Recognition of a CdiA-CT ribonuclease domain by an antibody Fv

A surface that mixes charged and nonpolar groups poses a chemical problem: a partner must cover the nonpolar patches without leaving nearby charges stripped of water and unpaired. The site on this bacterial CdiA-CT RNase A domain-containing protein is such a surface, with arginine-rich loops beside strands and a helix. All structures and binding effects described here are inferred by computation rather than measured.

Target: MLTRSATYPDRETAQWATQAVVSQNEQLVHRWLTRADRERLTIEAHWPSRAEPVGQVLPQATMLAGHPPVDVRAARVVLKRAPDSALGFTVHATFPILP

Starting Fv: VH: EVQLVESGGGLVQPGGSLRLSCAASGFDIYFNDMHWVRQAPGKGLEWVAYISLLGDSTSYADSVKGRFTISADTSKNTAYLQMNSLRAEDTAVYYCAREDDVVNEDNPDSDSGSRLYWGQGTLVTVSS VL: DIQMTQSPSSLSASVGDRVTITCRASQSIYNELAWYQQKPGKAPKLLIYSATTLESGVPSRFSGSRSGTDFTLTISSLQPEDFATYYCQQYNTYPLTFGQGTKVEIK

Numbering is sequential along each chain. Binder residues are marked VH or VL, and unmarked residues belong to the target. Each variant is made from the incumbent, the best design so far, and compared with it.

The first replacement, VH G55F, is predicted to be harmful. This CDR-H2 glycine has no steady target contact, and the variant cannot be placed reliably. The loop may need glycine's flexibility or lack room for a ring.

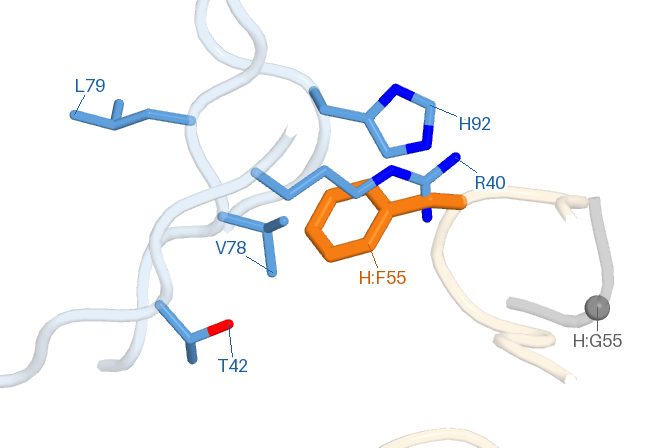
VH G55F overlaid on the incumbent's pose near R40, V78 and H92, with the old residue gray, the new orange and the target blue. These views use one predicted model apiece and draw its polar contacts as dashes; some don't hold up in repeat predictions, and the text doesn't count them.

For VH L54K, the prediction is harmful. The leucine only grazes A93, and the lysine variant has no dependable pose. A positive charge may be unwelcome near R40.

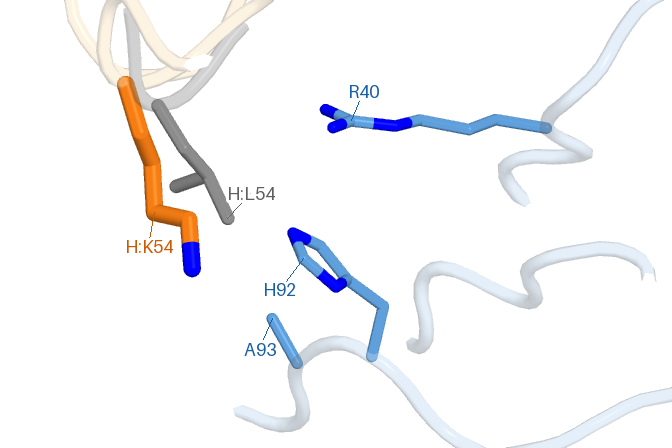
VH L54K overlaid near R40, H92 and A93.

Together, VH D28Q, S52Y and N104W are predicted to be harmful. The original aspartate brushes the target's N-terminus, the serine brushes R40, and the asparagine rests against E44. Added bulk may interfere, but the new contacts are uncertain and no single replacement can be blamed.

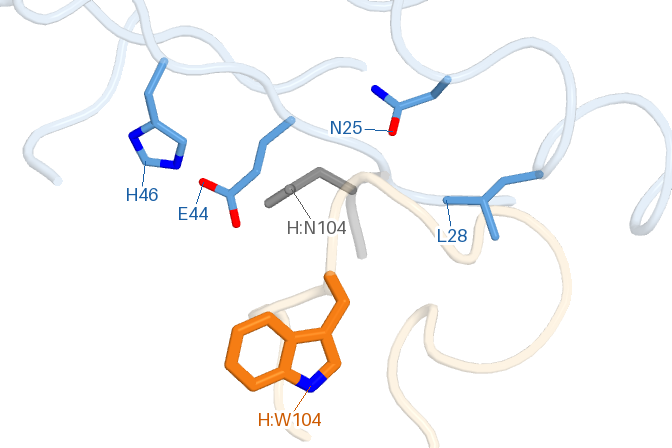
VH N104W overlaid near N25, L28 and E44.

Shortening a CDR-H2 side chain through VH L53V is predicted to be harmful. Leucine lies against V78 on a target strand. Valine may fall short of that nonpolar patch, although its placement is unresolved.

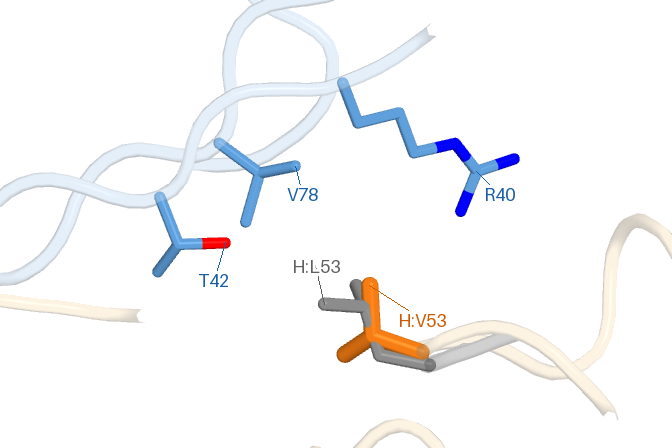
VH L53V overlaid near R40, T42 and V78.

In CDR-H1, VH D28V is predicted to be harmful. Aspartate lightly touches M1, L2 and T3, while the variant has no clear binding geometry. Such faint contacts do not explain the loss.

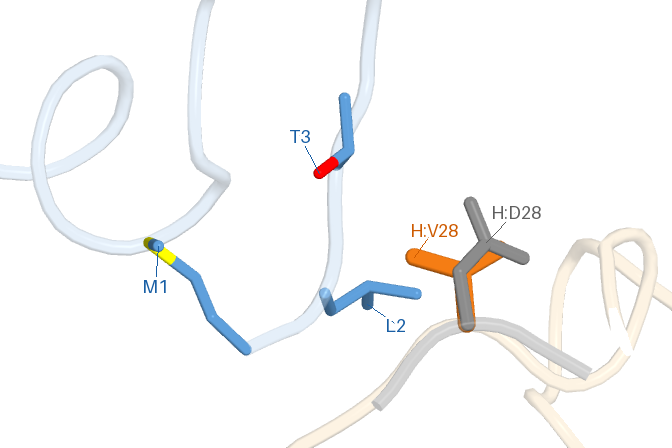
VH D28V overlaid near M1, L2 and T3.

Combining VH F27Y, D56E and D106W is predicted to be harmful. The original residues skim L2, H92 and Q24, respectively. Every replacement adds size, but without a trustworthy pose, crowding remains a guess.

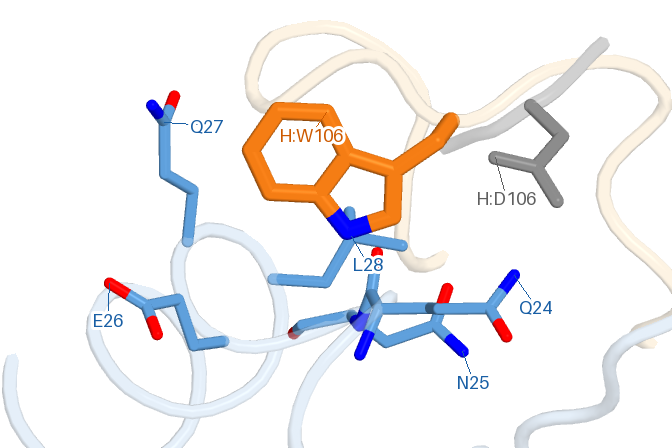
VH D106W overlaid near Q24, N25 and Q27.

VH S52V is predicted to do harm. Serine sits at the edge of contact with R40, and the variant's orientation is uncertain. As with the earlier tyrosine, a larger, less polar group may suit this position poorly.

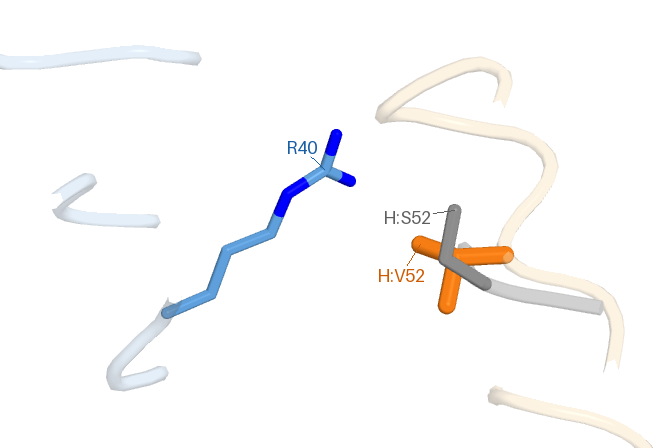
VH S52V overlaid near R40.

A variant joining VH S52Y and N104F with VL E32M is predicted to be harmful. It replaces polar residues that meet R40, E44 and R38, respectively, and yields no reliable complex. Removing an acid beside arginine could contribute, as could either ring.

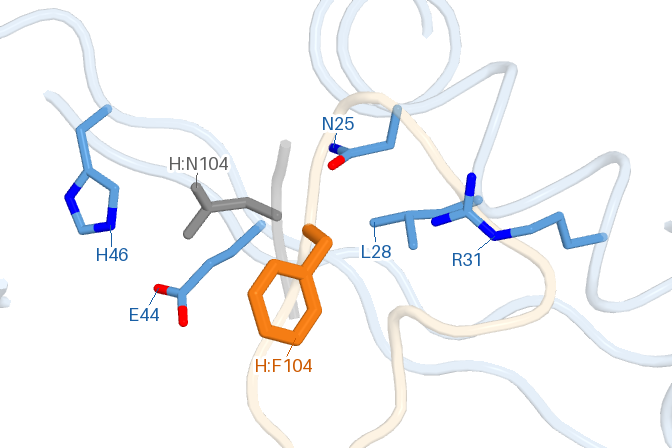
VH N104F overlaid near L28, R31 and E44.

With VH G26R, L53I and D56E, the predicted effect is harmful. Beforehand, the glycine has no lasting contact, the leucine covers V78 and the aspartate grazes H92. The new contacts are unresolved, so altered shape cannot be separated from added positive charge.

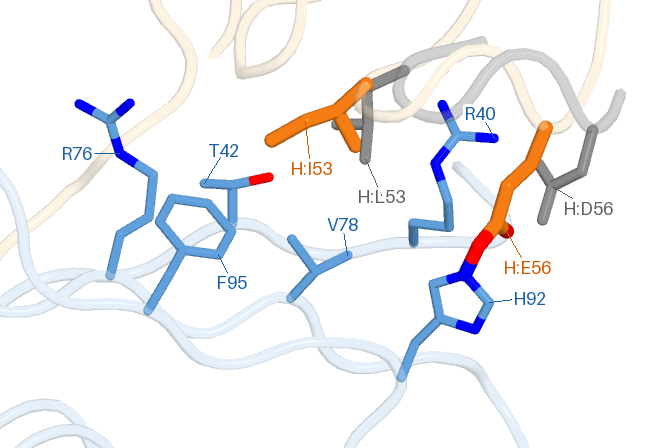
VH L53I and D56E near R40, V78 and H92.

VH F27L and V103I with VL N92V are predicted to be harmful. Of the original residues, only VH V103 is closely engaged, touching L28 and hydrogen bonding backbone to backbone with T42 and E44. Isoleucine might disturb that pairing, but no firm pose supports the idea. The starting design is still the incumbent.

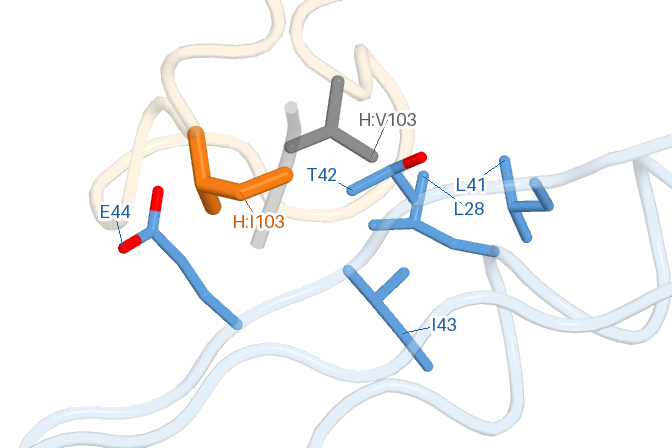
VH V103I overlaid near L28, T42 and E44.

In CDR-H3, VH E105A is predicted to be very helpful. Glutamate lies against N25, Q27 and L28 and hydrogen bonds to the backbone of Q27 and L28. Alanine keeps only the bond from its own backbone to N25. Farther along the loop, however, the VH S110 backbone gains a hydrogen bond to R31, and VH D111 gains salt bridges with R31 and R35. The smaller side chain plausibly lets the loop settle against these arginines. This variant becomes the incumbent.

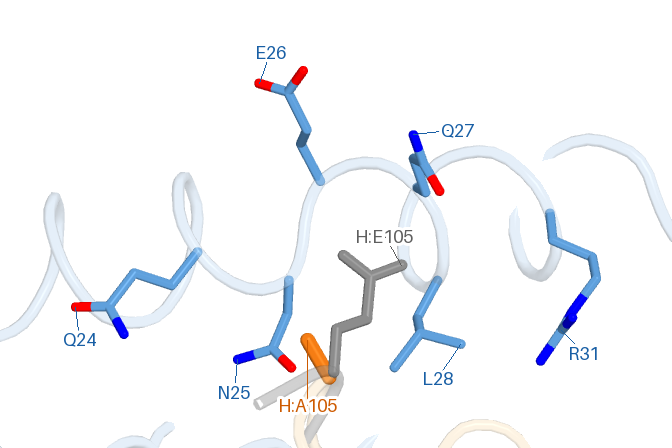
VH E105A near N25, Q27, L28 and R31.

On that background, VH G26I and D111E with VL Y94F are predicted to be very harmful. The glycine has no steady partner, but VH D111 pairs with R31 and R35, and VL Y94 lies against R38 and hydrogen bonds to it. Lengthening the acid or deleting the hydroxyl could upset these interactions, though the variant cannot be positioned with confidence.

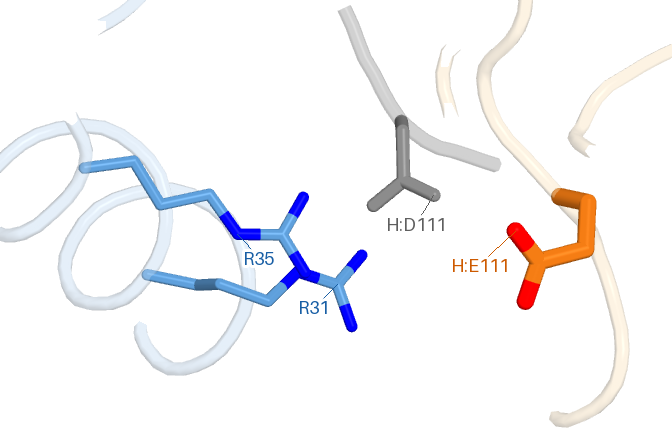
VH D111E overlaid near R31 and R35.

VH F31Y and S112L with VL E32D are predicted to be harmful. The tyrosine keeps F95 and exchanges T3 for A6, bonding to its backbone. The leucine trades a hydrogen bond with D37 for packing against R38, and the aspartate adds a salt bridge to R38. Meanwhile, VL Y30 and VL N92 lose hydrogen bonds to A36, and VL Y91 loses its bond to R38. These losses may outweigh the local gains.

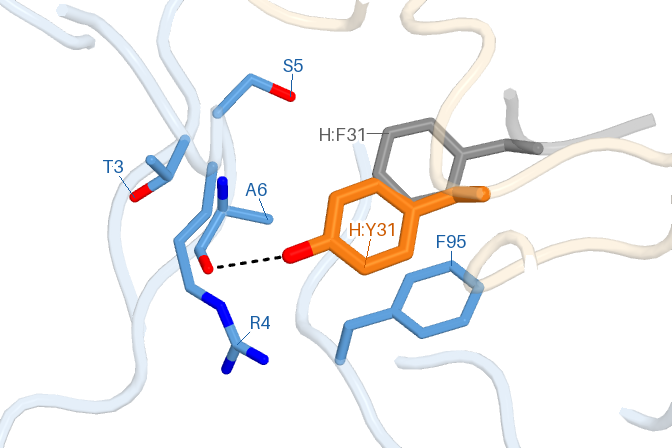
VH F31Y near T3, A6 and F95.

Repeated on the current incumbent, VH G55F is predicted to be strongly harmful. Again a glycine without steady contacts gives way to a ring, and the pose becomes uncertain. A residue can evidently matter to the prediction without gripping the target, perhaps by shaping its loop.

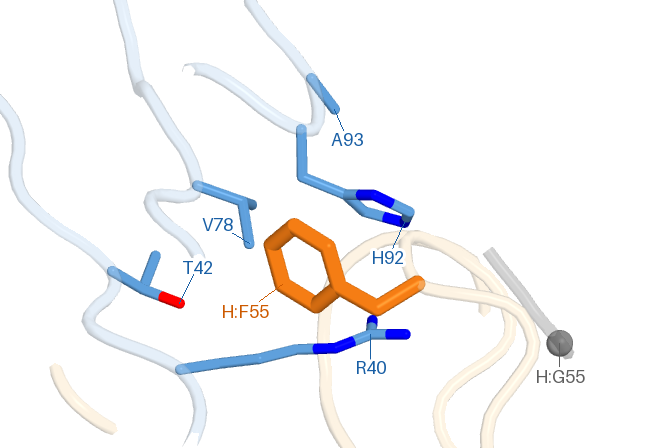
VH G55F overlaid near R40, V78 and H92.

For VH S57G, the prediction is very harmful. Serine only brushes R40, and glycine makes no steady contact. Neighboring VH D56 loses its salt bridge to R40 and its hydrogen bond to H92. New links from VH G26 to M1, VH D33 to R40 and VH L54 to H92 apparently fail to compensate. Extra flexibility may let CDR-H2 rearrange.

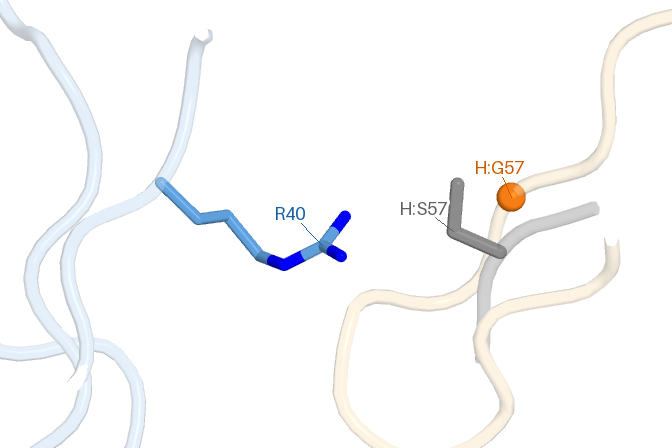
VH S57G near R40.

VH F31Y and G55F with VL E32D are predicted to be very harmful. In the incumbent, VH F31 meets T3 and F95, and VL E32 pairs with R35, but the variant has no credible placement. VH G55F is the likeliest cause, given its effect alone.

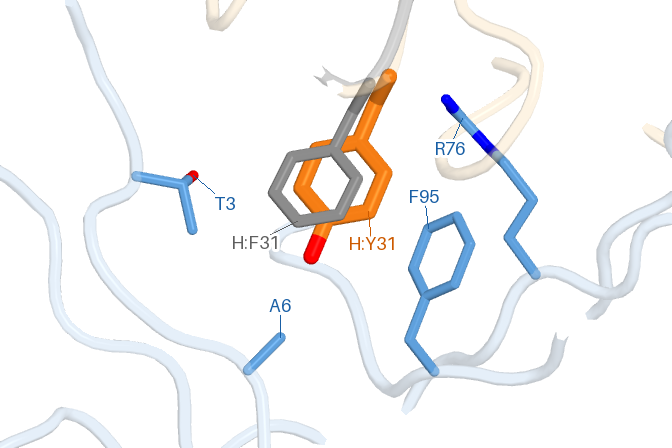
VH F31Y overlaid near T3, A6 and F95.

VH F31Y with VL E32D and Y91N is predicted to be helpful. The pose shifts, and the tyrosine rests against A6 and F95. VL D32 lacks the former salt bridge to R35 and remains near the like-charged D37, while VL N91 preserves the backbone hydrogen bond to R38. VH D33 takes over R40 from VH D56, VH D28 moves its hydrogen bond from T3 to S5, VH L54 settles against H92, and VH V103 loses its backbone bond to E44. The benefit may come from this overall reseating. No replacement is tested alone, and all three pass into the new incumbent.

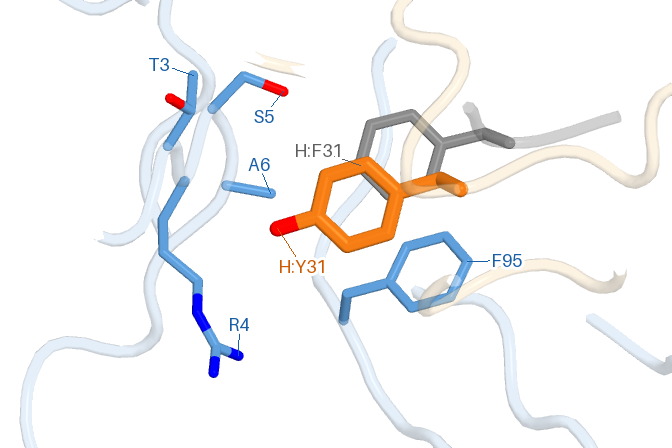
VH F31Y near S5, A6 and F95.

The best design thus carries VH F31Y and E105A with VL E32D and Y91N. It is predicted to be far better than the start, with a confidently modelled interface.

Final Fv: VH: EVQLVESGGGLVQPGGSLRLSCAASGFDIYYNDMHWVRQAPGKGLEWVAYISLLGDSTSYADSVKGRFTISADTSKNTAYLQMNSLRAEDTAVYYCAREDDVVNADNPDSDSGSRLYWGQGTLVTVSS VL: DIQMTQSPSSLSASVGDRVTITCRASQSIYNDLAWYQQKPGKAPKLLIYSATTLESGVPSRFSGSRSGTDFTLTISSLQPEDFATYYCQQNNTYPLTFGQGTKVEIK

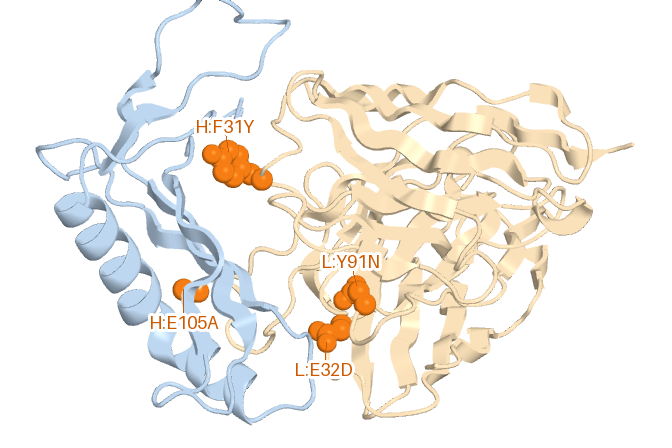
The final complex, with the target pale blue, the binder pale orange and the changed side chains as orange spheres.

The predictions favor a binder that meets this target's arginines with well-placed acids: VH D33 at R40, VH E99 at R38, VH D100 at R76, VH D101 at R38 and R40, and VH D111 at R35. Nonpolar packing comes from an aromatic ring at VH 31 against F95, leucines at VH 53 and 54 against V78, H92 and A93, and valines at VH 102 and 103 along the T42 strand and L28. The CDR-H3 backbone bonds to T42 and R31, while VL Y30, VL N91 and VL N92 offer hydrogen bonds to the loop from A36 to R38.

The predictions also favor alanine over glutamate at VH 105, the clearest single gain, and retention of VH G55 and VH S57, probably for loop shape. They disfavor lysine at VH 54, valine at VH 28, 52 or 53, and, on the weaker evidence of combined replacements, large rings at VH 104 or 106. On this surface, a side chain's effect on the seating of its loop appears to matter as much as its own contacts.